Shaping a minibinder against 6-carboxy-5,6,7,8-tetrahydropterin synthase

The starting design was a 65-residue minibinder that lay with its fifth strand paired against a strand of the target, 6-carboxy-5,6,7,8-tetrahydropterin synthase from an unclassified Butyrivibrio. Every structure and every effect on binding described here was computed, and none was measured.

Target sequence, possibly one domain of the protein: MLTLQEKSYKLRTFVAILHSFDGNEENKHVHTIEINCTVKTTEEIIDYRMTEGTLADCLSKYENQYLNDFDEFSEDATIEHFGEVICYEIDEALSDNGYRMTRFEIGETPLRVYVITDELRD

Starting binder: GELVVTFVDVDGKTREVTLDISDLIDGKVQLFKTSFPDKKGKELLYDIYVYQDGDEIFARVNQTN

Folding the sequences together gives this model.
């Protein structure tokens, strides 16, 4: 008898942020950042409202904010570091609701994407 | 077709640009360039990436200076 396999879903969301890489506020600039999260569930159907709401809630404090003003980013406001911090925050929030994030993607442009994964396959 | 894109600039001002996306193809990224002055008159330059995934169209604004 076949058993249900875990389901994976890709959730896309966006956040507009300001940052400077040298810490000089006069060099701040605007990016619309794309974030994609791949989540596993053992349920038959993902709860999109809850999972999409979780992503939005984690990102809302950064919307149109200067990242370098946050303690976590005052010395490093690169998109890669921002991605590492929010990946952790999103993973915690999704885990609290029974979802496991296995892949996190953050893109400064559609042409350049930083990927964080816990997949063990080479 | 046309797409209206809005974003907030470094001075907190909402900007709007209308883009001709008639040539948009699923799976391809169109790049548009625009500019607006900041409060001191310096031209701020923007790349706007527009792309489609099925019936959804996405736009992302990237300031380049």
């Amino acid at each position: 008898m076949l058993t249900l396999q875990e389901k994976s879903y890709k959730l896309r969301t966006f956040v507009a942020i300001l940052h400077s890489f040298d810490g000089n506020e006069e060099n701040k600039h605007v990016h619309t950042i794309e974030i994609n999260c791949t989540v596993k569930t053992t349920e038959e159907i993902i709860d999109y409202r809850m999972t999409e709401g979780t992503l939005a809630d984690c990102l809302s404090k950064y919307e149109n904010q200067y990242l370098n003003d946050f303690d976590e980013f005052s010395e490093d406001a690169t998109i890669e570091h921002f991605g590492e911090v929010i990946c952790y925050e999103i993973d915690e929030a999704l885990s609290d609701n029974g979802y496991r994030m296995t892949r996190f993607e953050i893109g400064e442009t559609p042409l350049r994407v930083y990927v964080i994964t816990d997949e063990l396959r080479d | 077709g046309e797409l209206v894109v809005t974003f907030v600039d470094v001075d907190g001002k909402t900007r709007e640009v209308t883009l001709d996306i008639s040539d948009l193809i699923d799976g391809k990224v169109q790049l548009f360039k625009t500019s607006f002055p900041d409060k001191k008159g310096k031209e701020l330059l923007y790349d706007i990436y527009v792309y489609q995934d099925g019936d959804e169209i996405f736009a992302r604004v990237n300031q380049t200076n």

The binder's Val61 and Gln63 made backbone hydrogen bonds with the target's Thr32 and Val30. On the same binder strand, Phe58, Arg60 and Asn62 reached toward the target's Phe14, Glu34 and His31, respectively. From the fourth strand, Tyr49 and Tyr51 leaned on the target's Pro110, and Asp53 formed a salt bridge with its Arg12. Each step changed the binder alone and was compared with the working design, the best one found up to that point.

The first step was F58W/V61I/N62M/Q63M. Phe58 had rested on the target's Arg12 and Phe14, Asn62 had hydrogen-bonded to its His31, and Val61 and Gln63 had paired the strands. The set was predicted to be damaging, and the variant could not be placed reliably on the target. With so much of one strand altered, no single swap could be blamed.

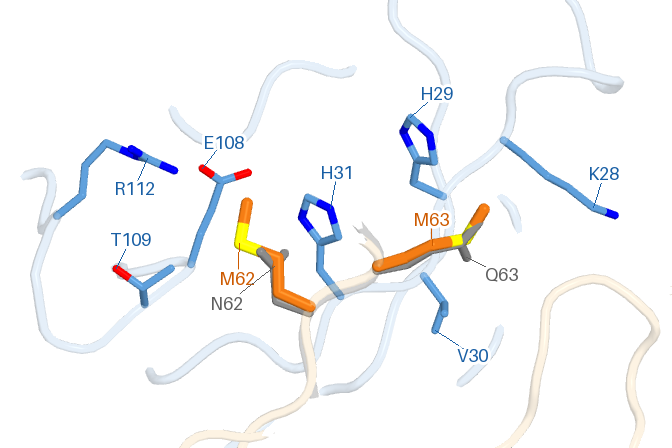
Q63M and N62M near target His29, Val30 and His31, with old side chains in gray, new ones in orange and target residues in blue. Each close-up shows one of several predicted models, with close polar atoms joined by dashes; the text goes by what most predictions agree on, which may be fewer bonds.

R60F replaced an arginine that touched the target's Phe14, Thr32, Thr109 and Pro110, formed a salt bridge with Glu34, and hydrogen-bonded to the backbone of Thr32, Gly107 and Glu108. The swap was predicted to be tolerated, with no real gain, so it was not kept. The ring lay against Phe14, Glu34, Thr109 and Pro110, while the binder's Val29 and Tyr49 reached target Leu111. Nonpolar contact apparently made up for the lost polar bonds.

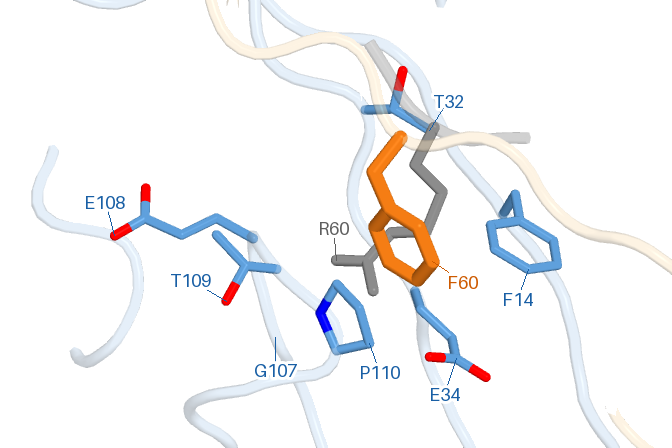
R60F among target Phe14, Thr32, Glu34 and Thr109.

N62D put a charge on the residue that hydrogen-bonded to the target's His31. It scored level with the working design and was set aside. Aspartate kept that bond and also touched target Thr109, and the binder's Tyr49 met Leu111. Having nearly the shape of asparagine, it could probably do the same job.

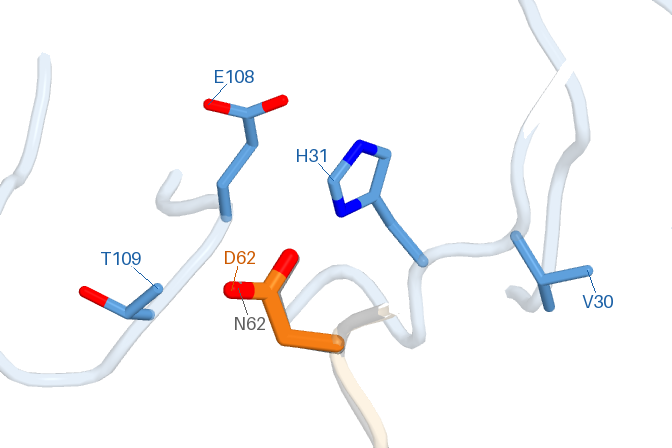
N62D beside target His31 and Thr109.

Y49A removed a ring that lay on the target's Thr109 and Pro110. The calculation was indifferent, and the tyrosine stayed. Alanine still touched Pro110. Elsewhere, the binder's Tyr46 and Asn62 settled against target Val30 and His31, and Arg60 traded its bond to the Thr32 backbone for one to that of Thr109. The ring seemed dispensable.

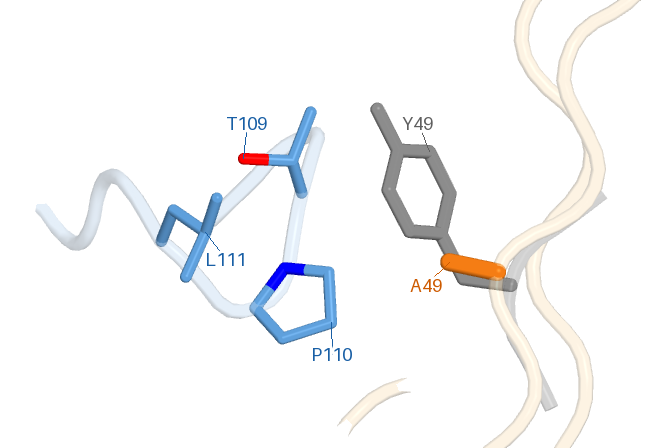
Y49A facing target Thr109, Pro110 and Leu111.

Next came D9H/Y51A/V61M/N62L. Asp9 had only grazed the target's Val30, Tyr51 had hydrogen-bonded to Glu34 and covered Pro110, and Val61 and Asn62 had bonded to Thr32 and His31. This combination was strongly disfavored by the calculation and gave no dependable binding geometry. Removing two polar side chains from their partners may have contributed, but the effects could not be separated.

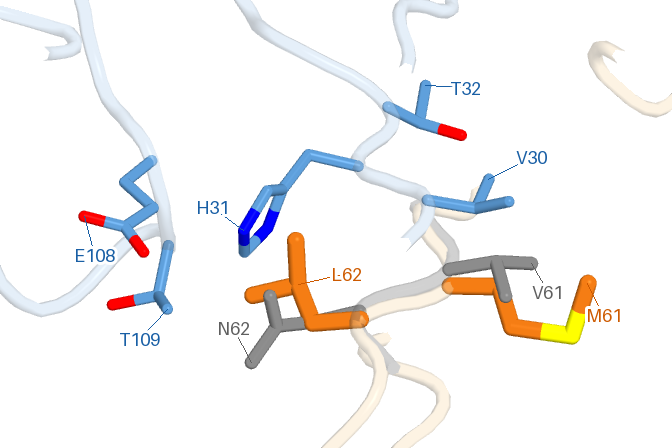
N62L and V61M near target His31 and Thr32, with the variant laid onto the earlier design's pose.

D9M/Y49V/V61Y/N62R changed the binder residues next to target Val30, Pro110, Thr32 and His31, respectively. It scored far below the working design, and its placement was uncertain. The larger side chains at 61 and 62 might have crowded the paired strands, though either of the other swaps could have been responsible.

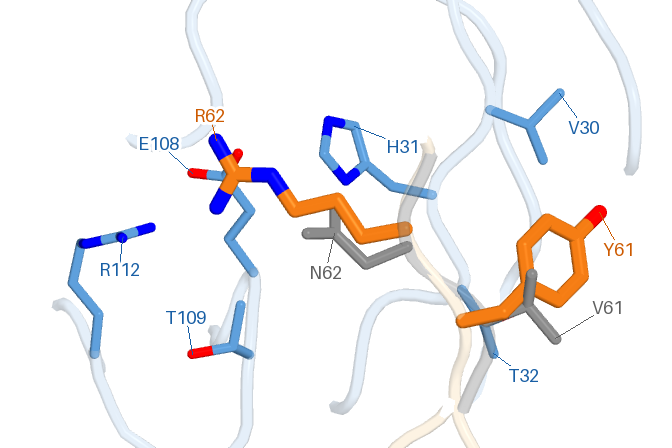
V61Y and N62R near target His31 and Thr32, overlaid on the earlier design's pose.

D9F then changed only the aspartate that brushed the target's Val30. The swap was predicted to be severely damaging, leaving no trustworthy pose. So faint a contact did not explain this. Aspartate often stabilizes turns, and Asp9 may have shaped the binder loop that follows it. If so, its loss could also have mattered in the preceding two steps.

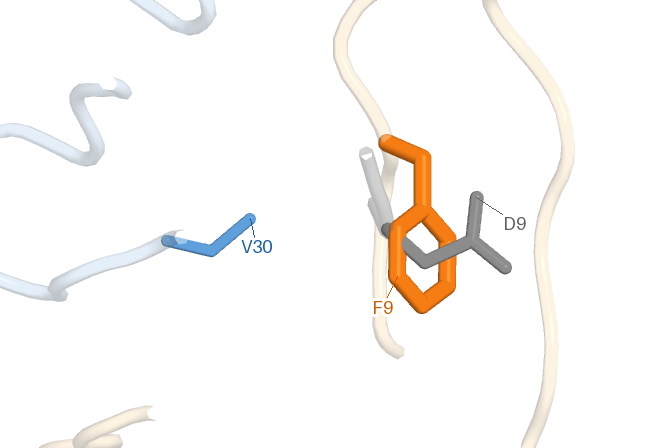
D9F near target Val30, shown on the earlier design's pose.

R60Q exchanged the arginine, with its salt bridge to the target's Glu34 and its bonds to the target backbone, for a shorter, neutral residue. The calculation strongly favored it, and it became the working design. Glutamine retained the backbone bonds to Thr32, Gly107 and Glu108 and nestled against Phe14, Thr32 and Thr109. The binder's Val29, Tyr46 and Asn62 gained contact with target Leu111, Val30 and His31. A slimmer side chain probably let the surfaces fit more closely, which outweighed the salt bridge.

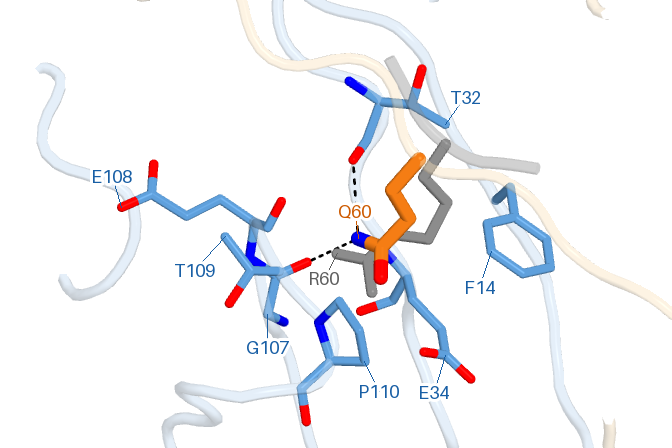
R60Q among target Phe14, Thr32, Gly107 and Glu108.

V8Q/V29L/Y49L/Y51I followed. Val8 had touched the target's Asn64, Val29 and both tyrosines had gathered around its Thr109 to Leu111 loop, and Tyr51 had also bonded to Glu34. The variant scored below the working design. Gln8 still met Asn64, but Leu29 held only Leu111, Leu49 and Ile51 held only Pro110, and Gln60 lost Thr109. Thinner coverage of this loop and the missing Glu34 bond were plausible causes.

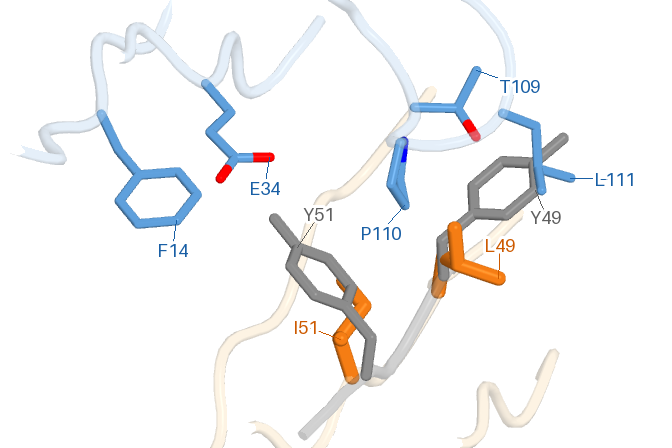
Y51I and Y49L beside target Glu34, Thr109 and Pro110.

Q60S shortened the glutamine that lay on the target's Phe14, Thr32 and Thr109 and bonded to the nearby backbone. The predicted damage was large. Serine kept only the hydrogen bond to the Thr32 backbone, and the binder's Asn62 lost a bond it had been making to the backbone of target Glu108. Serine was presumably too short to fill the site.

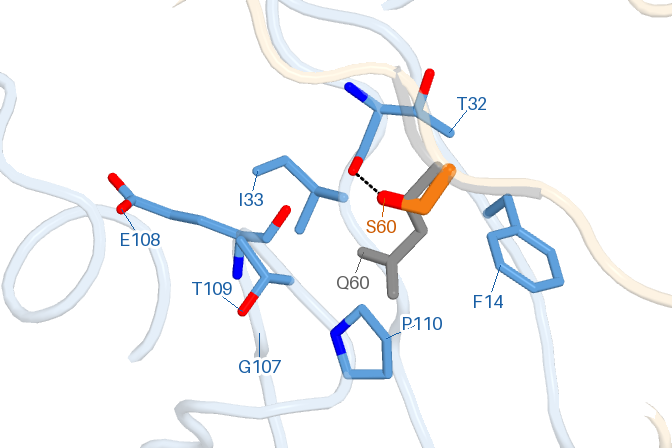
Q60S amid target Phe14, Thr32, Gly107 and Glu108.

In V10F/Y49E/D53N/Q63E, the outgoing Val10 had touched the target's Leu18, Lys28 and His29, Tyr49 its Thr109 and Pro110, Asp53 its Arg12, and Gln63 its His29 and Val30. The calculation heavily disfavored the set and could not settle on a pose. Each charge change was negative or removed a salt bridge, and Val10 gave way to a bulky ring, so several explanations remained open.

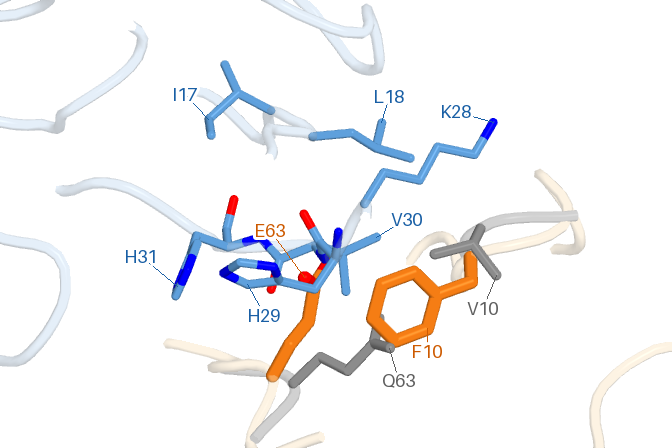
Q63E and V10F near target Leu18, Lys28, His29 and Val30, superposed on the earlier design's pose.

V61A trimmed a residue that engaged the target's Thr32 through its backbone. It scored far below the working design. The backbone bonds survived, but the binder's Tyr46 came away from target Val30. Valine favors strand structure much more than alanine does, so it may have steadied this edge of the binder and supported Tyr46.

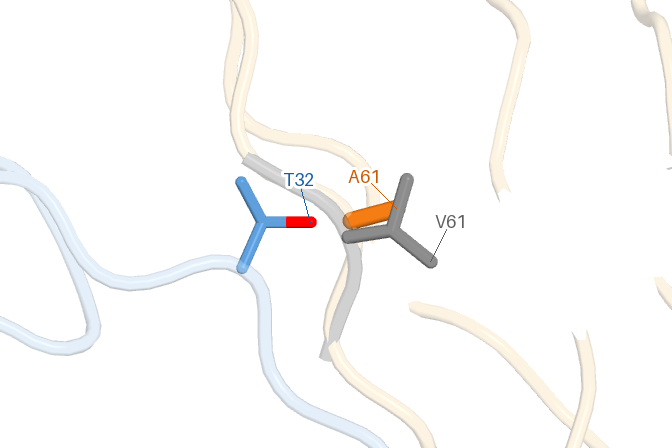
V61A opposite target Thr32.

D9F/V29I/N62D/Q63R altered Asp9 near the target's Val30, Val29 on its Pro110 and Leu111, Asn62 at His31 and Glu108, and Gln63 at His29 and Val30. Together these swaps were predicted to be very damaging, and no reliable complex emerged. D9F had done as much alone in the starting design, so little could be learned about its companions.

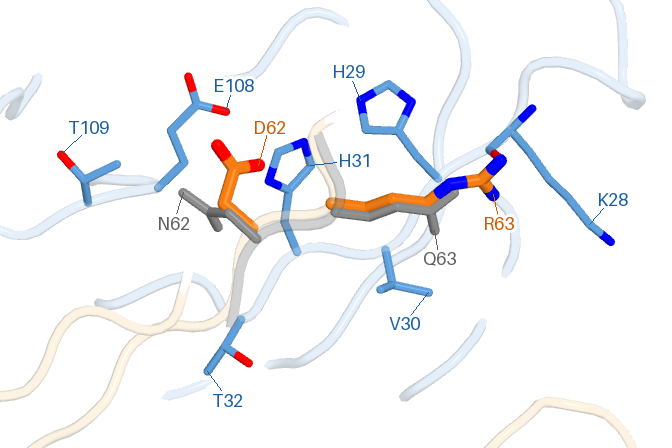
N62D and Q63R near target His29, Val30 and His31, placed on the earlier design's pose.

The next step was D26E/L44I/Y49T/Q60M. Asp26 and Leu44 had no lasting contact with the target, Tyr49 lay on its Thr109 and Pro110, and Gln60 occupied the site between Phe14, Thr32 and Thr109. The set was predicted to be advantageous, and all four swaps entered the working design. Glu26 and Ile44 stayed clear of the target, and Thr49 touched Pro110. Met60 gave up glutamine's hydrogen bonds but contacted Phe14, Thr32, Ile33, Glu34, Glu108 and Thr109. The binder's Val10 moved from target Leu18 and His29 to Val30, Val29 left Pro110, and Asn65 gained a backbone hydrogen bond to His29. Fuller packing by methionine was an attractive explanation, but no variant isolated its share.

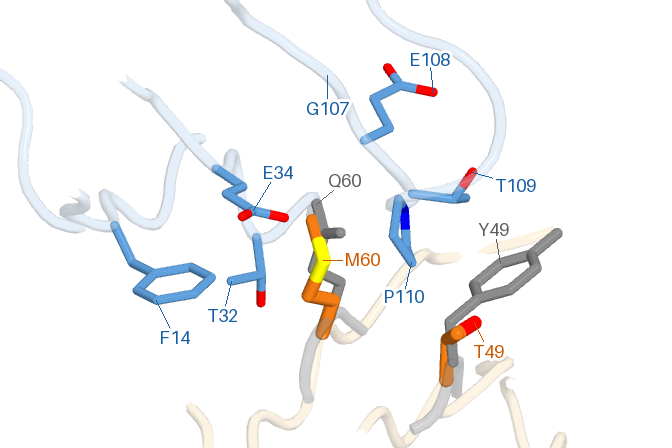
Q60M and Y49T among target Phe14, Thr32, Thr109 and Pro110.

M60I introduced a branched side chain where methionine stretched from the target's Phe14 to Ile33, Glu34 and Glu108. This was disfavored by the calculation. Isoleucine touched only Phe14, Thr32 and Thr109. Since both residues are nonpolar and similar in volume, the site probably rewarded reach and flexibility.

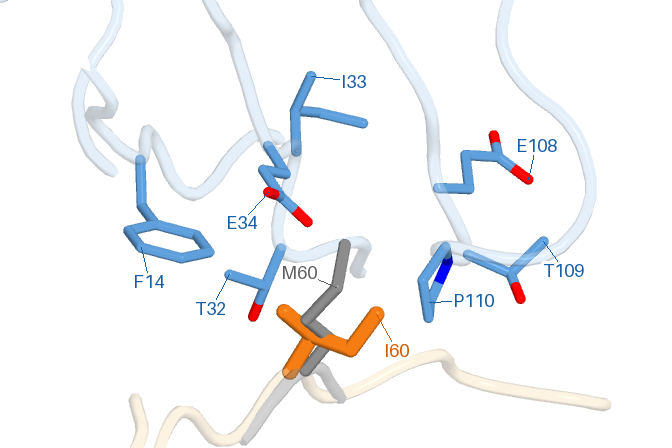
M60I surrounded by target Phe14, Thr32, Ile33 and Thr109.

V29E replaced the binder valine that rested on the target's Leu111. The variant scored below the working design. Glutamate still touched Leu111, so the contacts alone did not account for the drop, although a carboxylate is likely a poor neighbor for leucine.

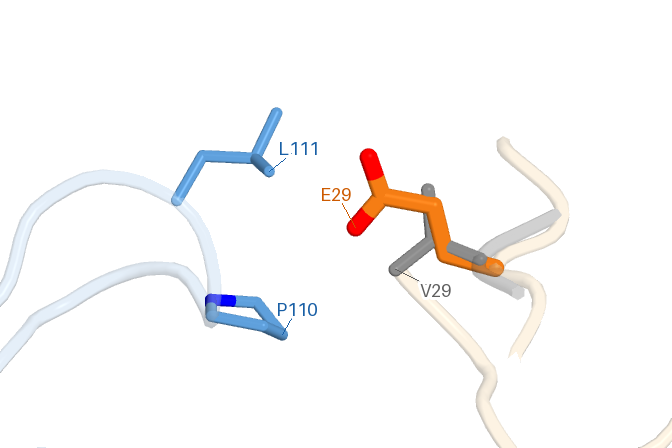
V29E next to target Pro110 and Leu111.

V8D/M60K/V61Q/Q63H changed Val8 at the target's Asn64, Met60 in the site beside its Phe14, and the two residues pairing with Thr32 and Val30. It was strongly disfavored, with no credible placement. A charge at 60 and the loss of Val61 were both suspects in light of earlier steps, but neither was tested separately here.

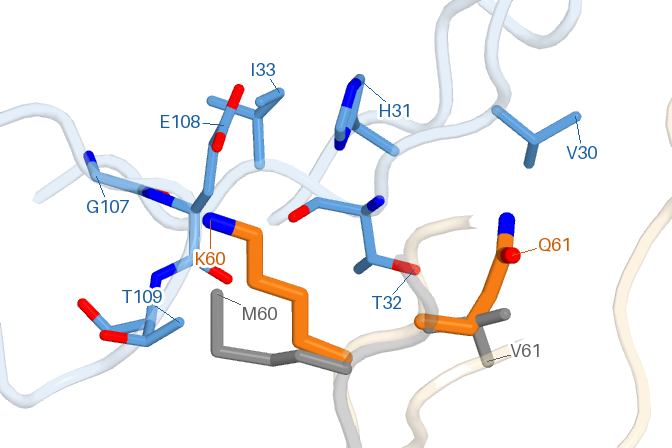
M60K and V61Q near target Thr32, Ile33 and Thr109, laid over the earlier design's pose.

F58R exchanged the ring lying on the target's Arg12 and Phe14 for a positive side chain. The swap was predicted to be highly damaging. Arg58 kept contact with Phe14 but not with Arg12. Repulsion between the arginines and the loss of aromatic packing were the likely reasons.

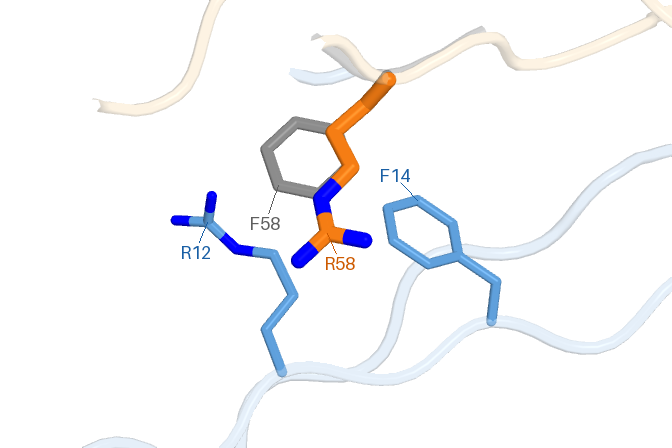
F58R beside target Arg12 and Phe14.

The best design overall therefore carried D26E/L44I/Y49T/R60M, with position 60 having passed through glutamine. It scored far above the start, and its interface was predicted with confidence.

Final binder: GELVVTFVDVDGKTREVTLDISDLIEGKVQLFKTSFPDKKGKEILYDITVYQDGDEIFAMVNQTN

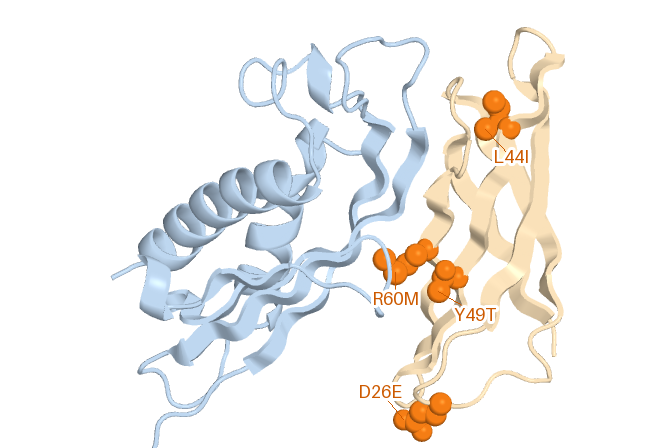
The whole final complex, with the target in pale blue, the binder in pale orange and side chains that differ from the start as orange spheres.

Against this target, the predictions favored a binder strand paired with the target's Val30 and Thr32 through positions 63 and 61, with valine preferred to alanine at 61. At position 60 they favored a long, unbranched, neutral side chain, glutamine or methionine, fitted between target Phe14, Thr32 and Thr109. Serine and isoleucine fell short there, and the salt bridge to Glu34 was unnecessary.

Around that core, the predictions favored an aromatic ring at binder position 58 against target Arg12 and Phe14, and a nonpolar residue at 29 against Leu111. Position 62 accepted asparagine or aspartate facing target His31, and position 49 could be small. The binder's Tyr51 on Pro110, Asp53 at Arg12 and Gln63 remained throughout, though none was changed alone. The changes they argued against were a positive charge at 58, a negative charge at 29, and a bulky replacement for Asp9, which seemed to matter despite hardly meeting the target.